User: The target is Protein GrpE from Leptospirillum: MDDPKKPESFEEEAEAFQEDPAPPTPEGDVEEAGKEGEENPWREKYIRLLADFDNYRKRMAREQEESRKFANESLLKAFLPILDNLERALFHFGKVSSPSPELKALADGVKLTEKQFLELLEKNHVTRVPAQGSVFDPNVHEAMGFSPSEGFEEGAIVDVYQQGYMMQGRLLRPALVTVAQKKEEQSGS

The starting minibinder is: QDEDEELEELKEDLEELKELLSYLEELFEQVAEFFMKYEEFVEEEEEDSEEDDDDEEAFKERIEDFMEDIEELIEVVEAFIEELRAELEEEEEE

Advisor: All structures and outcomes here are computed predictions, and none has been tested experimentally.

User: In round one, what are the binder substitutions Glu16→Arg and Phe66→Tyr likely to do to binding?

Advisor: Likely diminish it greatly. Glu16 hydrogen-bonds to target His92 and forms a salt bridge with Lys95, while binder Phe66 rests against target Leu86, Thr113 and Phe117. The variant cannot be placed reliably. Arginine may repel the lysine, and tyrosine's hydroxyl may be costly to bury, but their effects are not separated.

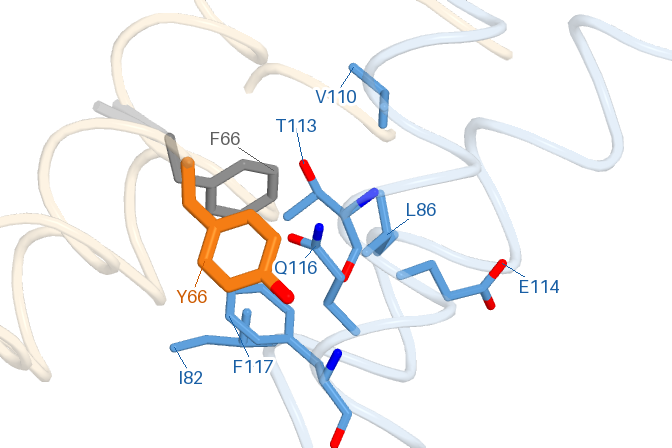
Phe66→Tyr is overlaid on the earlier pose, with the old side chain gray, the new orange, and target residues including Leu86, Thr113 and Phe117 blue. These views use one predicted model apiece and draw its polar contacts as dashes; the text goes by what most predictions agree on, which may be fewer bonds.

User: Back on the starting design, is binding lost with Glu19→Met?

Advisor: No, a gain is predicted. Both side chains reach from the first helix to target His92, but uncharged, flexible methionine may fit its ring better. This design becomes the reference for further substitutions.

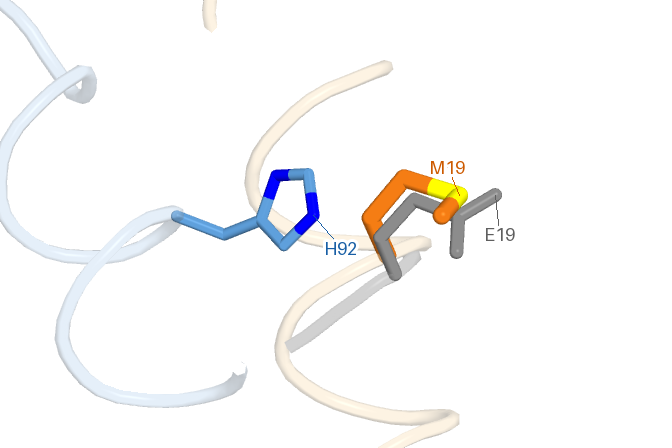
Glu19→Met is shown beside target His92.

User: Tighter or looser binding after Asp55→Arg?

Advisor: Neither, really, as modelled. This second-helix position makes no lasting target contact with either side chain, which may be why reversing its charge matters little. The reference keeps Asp55.

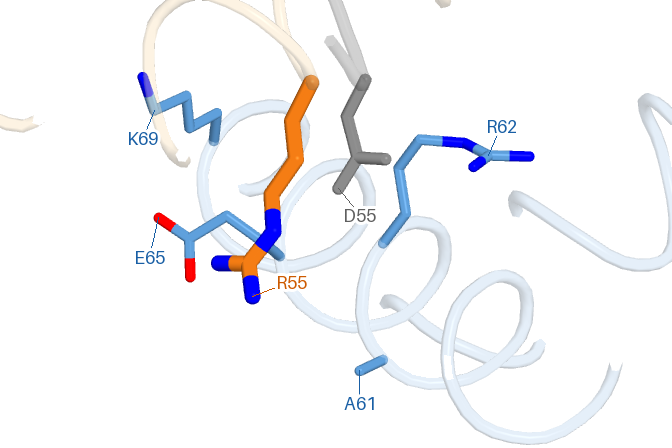
Asp55→Arg is shown with target Ala61, Arg62, Glu65 and Lys69.

User: What are Leu73→Phe and Glu90→Lys likely to do to binding?

Advisor: Likely enhance it. On the second helix, Leu73 touches only target Leu106. Phenylalanine, in an adjusted pose, also reaches Leu103, Ala107 and Val110, so its ring plausibly covers this hydrophobic patch better. Binder position 90 stays off the interface, though a contribution cannot be excluded. Both substitutions join Met19 in the reference.

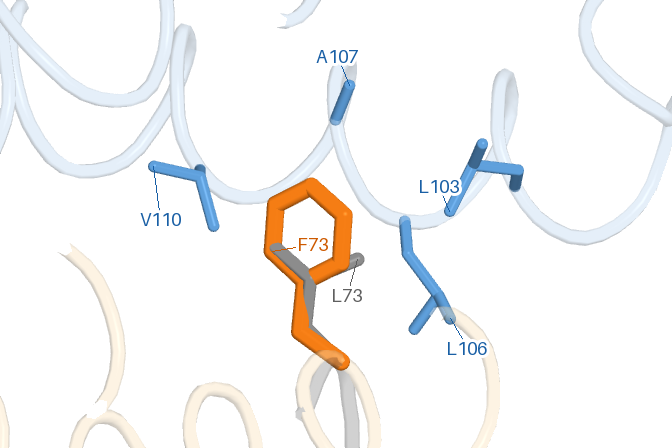
Leu73→Phe is overlaid in the new pose with target Leu103, Leu106, Ala107 and Val110.

User: Is binding lost with Leu27→Ala?

Advisor: Yes, predicted binding declines sharply. Leu27, midway along the first helix, lies against target Ile82, Asn85 and Leu86, whereas alanine reaches only Leu86. Binder Tyr23 picks up contact with target Asn85, apparently too little to offset the missing hydrophobic bulk. The reference stands.

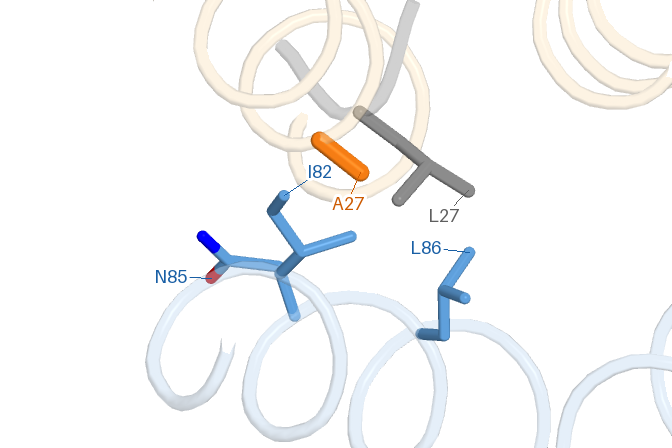
Leu27→Ala is shown with target Ile82, Asn85 and Leu86.

User: Tighter or looser after Asp13→Asn and Tyr38→Trp?

Advisor: Much looser in the prediction, so neither is kept. Asp13, early in the first helix, touches target loop residues Val96 and Ser97, hydrogen-bonding to the serine's backbone and side chain. Asparagine loses the side-chain bond. Farther along, tryptophan retains Tyr38's contact with target Leu75 and adds Tyr56, and the binder moves. A weakened loop anchor or the larger ring could be responsible.

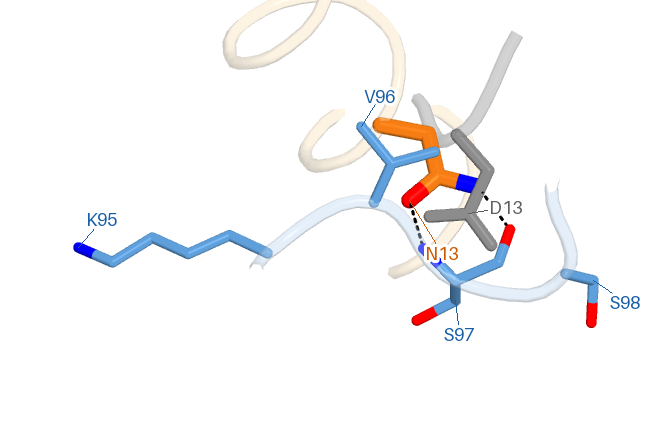
Asp13→Asn is shown with target Lys95 through Ser98.

User: What's Arg62→Asn likely to do to binding?

Advisor: Likely diminish it. The binder's Arg62, on the second helix, leans on target Phe117. Asparagine makes no stable contact, and the pose changes somewhat. Arginine's length and positive charge probably suit that aromatic ring, and it stays in the reference.

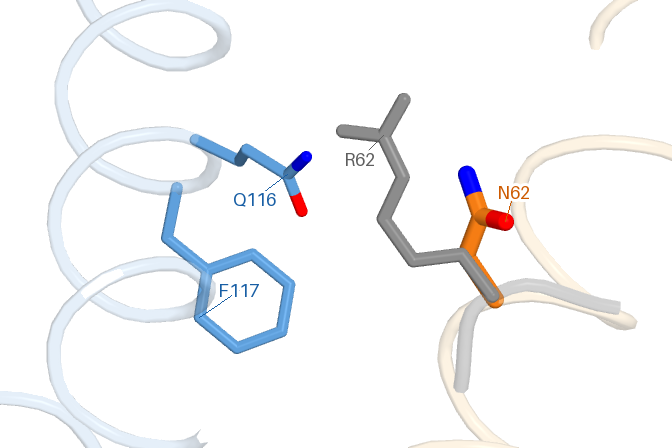
Binder Arg62→Asn is shown with target Gln116 and Phe117.

User: Is binding lost with Phe59→Met and Phe66→Ile?

Advisor: Yes, a steep decline is predicted. In the reference's second helix, Phe59 meets target Phe70 and Leu120, and Phe66 meets target Leu86, Thr113 and Phe117. The variant has no dependable placement and is dropped. Both replacements are hydrophobic, suggesting that ring size or shape matters at one or both positions.

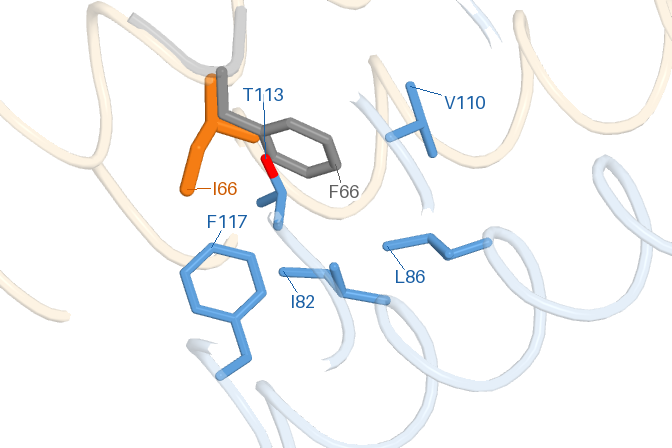
Phe66→Ile is overlaid on the earlier pose with target residues including Leu86, Thr113 and Phe117.

User: Tighter or looser after Phe34→Ser and Glu64→Lys?

Advisor: Far looser, as computed. Phe34, on the first helix, nestles among target Leu75, Ala78, Phe79 and Ile82. The variant docks differently, its serine merely grazing target Leu106. Binder position 64 has no lasting contact either way, so placing a small polar group at a hydrophobic site is the likelier cause. Neither substitution is kept.

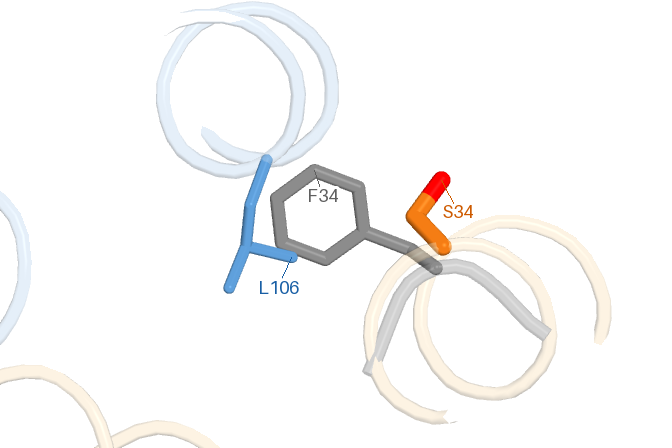
Phe34→Ser is overlaid in the new pose with target Leu106.

User: What are Leu20→Met and Phe34→Ala likely to do to binding?

Advisor: Likely diminish it greatly, leaving the reference unchanged. Methionine preserves Leu20's contacts with target Ala89 and Phe93, but alanine retains only Phe79 from the ring's pocket. As the binder moves, its Phe41 leaves target Leu75 and its Phe66 leaves target Phe117. This again points to Phe34's bulk, though neither round isolates it.

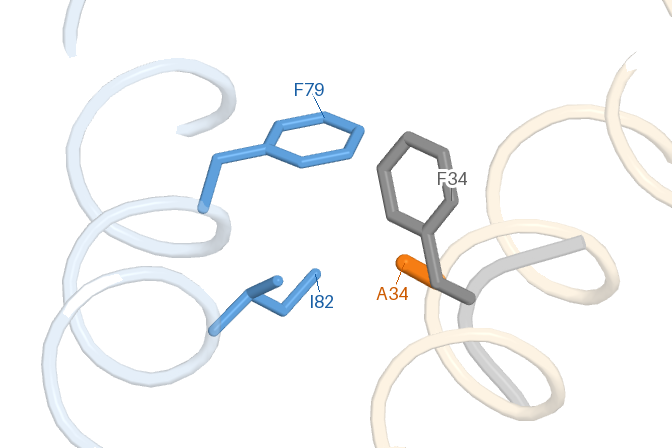
Phe34→Ala is overlaid in the new pose with target Phe79 and Ile82.

User: Is binding lost with Ser49→Ala and Arg62→Leu?

Advisor: Yes, modelled binding falls sharply, and both are dropped. Position 49, in the binder's loop, stays off the target. Leucine still touches target Phe117, yet the pose moves and binder Phe80 loses target Ser100. The contacts do not readily explain so large a decline; lost charge or altered loop shape may contribute.

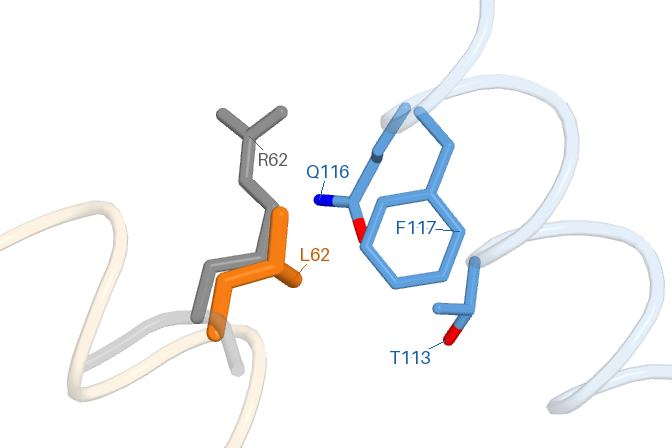
Binder Arg62→Leu is shown with target Thr113, Gln116 and Phe117.

User: Tighter or looser after Asp13→Thr and Glu51→Met?

Advisor: Much looser, by prediction. Threonine only brushes target Val96 and Ser97, without aspartate's hydrogen bonds. In the binder's loop, methionine trades Glu51's salt bridge with target Arg62 for a faint touch on Arg68. The binder shifts, and its Glu9, Glu26 and Gln30 lose their packing against target Ser97, Asn85 and Pro81, respectively. Either missing carboxylate could matter, and the reference keeps both.

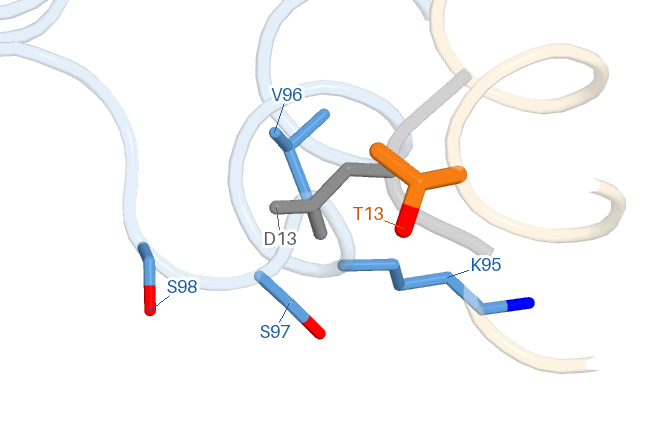
Asp13→Thr is shown with target Lys95 through Ser98.

User: What are Gln30→Asn and Glu64→Ile likely to do to binding?

Advisor: Likely diminish it greatly, so the reference stands. On the first helix, asparagine keeps Gln30's contact with target Pro81 and hydrogen bond to Asn85, and adds Ile82. Binder position 64 remains off the interface. The pose shifts, parting binder Glu26 from target Asn85, but these modest changes leave the size of the loss unexplained.

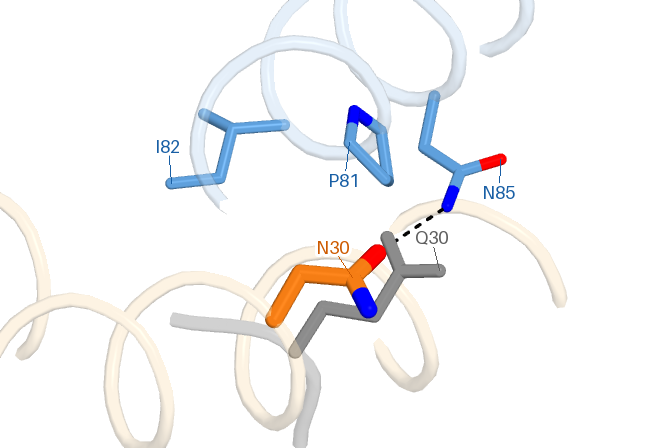
Gln30→Asn is shown with target Pro81, Ile82 and Asn85.

User: Is binding lost with Asp13→Ile and Glu72→Gln?

Advisor: Yes, it is expected to decline severely. The binder takes a different pose, with isoleucine against target His92 and Phe93 instead of Val96 and Ser97. On the second helix, glutamine loses Glu72's contact with target Leu106. Isoleucine's side chain cannot hydrogen-bond, which may release the target loop, although either substitution could contribute. Neither is carried forward.

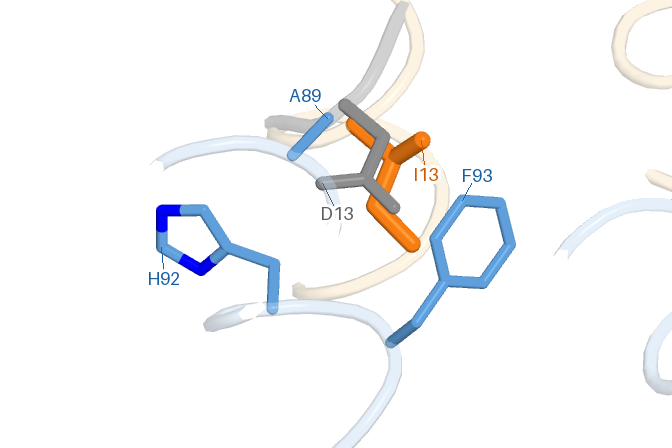
Asp13→Ile is overlaid in the new pose with target Ala89, His92 and Phe93.

User: Tighter or looser after Phe28→Asn?

Advisor: Looser, as modelled, so Phe28 stays. Neither side chain at this first-helix position consistently touches the target, yet the binder shifts and its Tyr38 leaves target Leu75. The effect seems indirect: perhaps phenylalanine helps hold the binder's own helices together.

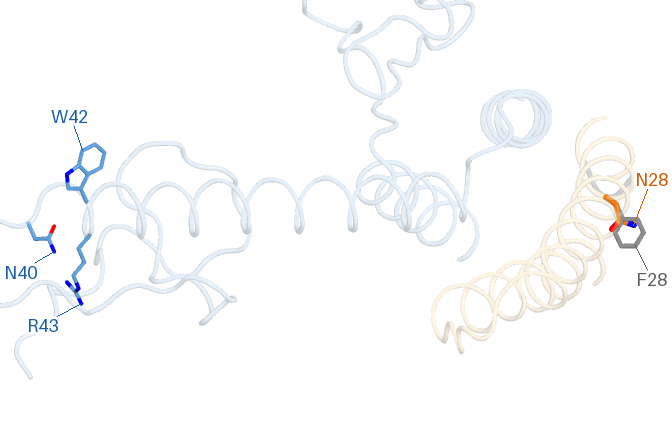
Phe28→Asn is shown with target Asn40, Trp42 and Arg43.

User: What's Glu16→Tyr likely to do to binding?

Advisor: Likely diminish it greatly. The hydrogen bond to target His92 and salt bridge with Lys95 disappear, and tyrosine finds no lasting partner. The pose moves, and binder Tyr38 loses target Leu75. This lone substitution suggests that glutamate's polar pairing helps position the first helix. The reference keeps Glu16.

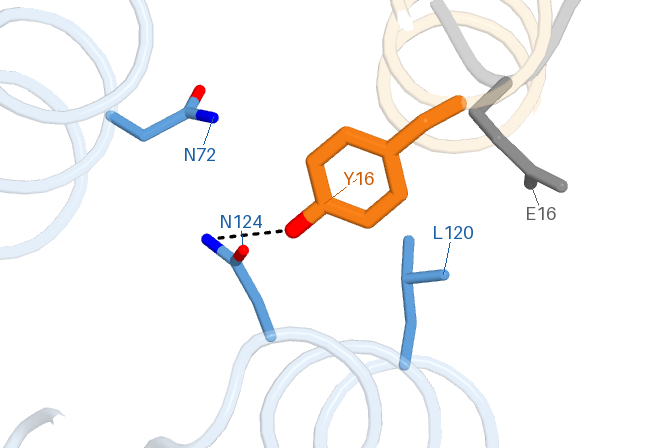
Glu16→Tyr is overlaid in the new pose with target Asn72, Leu120 and Asn124.

User: Which design comes out best?

Advisor: The reference carrying Glu19→Met, Leu73→Phe and Glu90→Lys is predicted to bind better than the start, with a confidently modelled interface.

Its sequence is: QDEDEELEELKEDLEELKMLLSYLEELFEQVAEFFMKYEEFVEEEEEDSEEDDDDEEAFKERIEDFMEDIEEFIEVVEAFIEELRAELEKEEEE

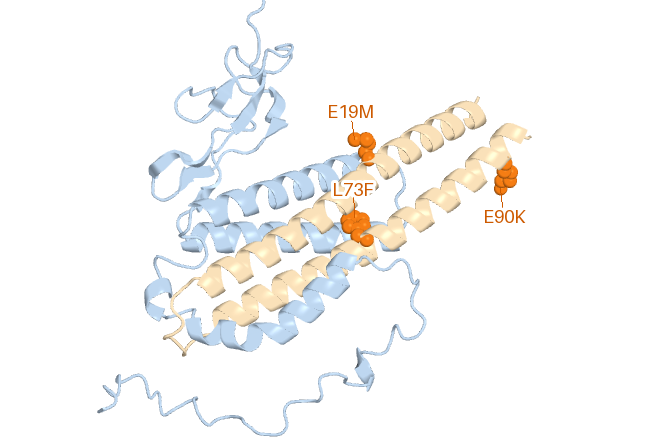
The final complex shows the target in pale blue, the binder in pale orange, and side chains differing from the start as orange spheres.

User: What does this target want from a binder?

Advisor: The predictions favor two helices presenting large hydrophobic side chains. On the first, Leu27 and Phe34 cover the target patch around Phe79, Ile82 and Leu86. On the second, Phe59 and Phe66 meet target Leu120 and Phe117, while Phe73 covers target Leu103 through Val110. Methionine is favored over glutamate at binder position 19, beside target His92, and arginine appears to suit binder position 62, against target Phe117.

They also favor acidic anchors: binder Asp13 at target Ser97, and binder Glu16 at target His92 and Lys95. The case for Asp13, like that for the interface phenylalanines, rests on paired substitutions.

The predictions argue against shrinking the hydrophobic contacts, removing those carboxylates, or assuming that a hydrophobic residue off the interface, such as binder Phe28, can safely become polar.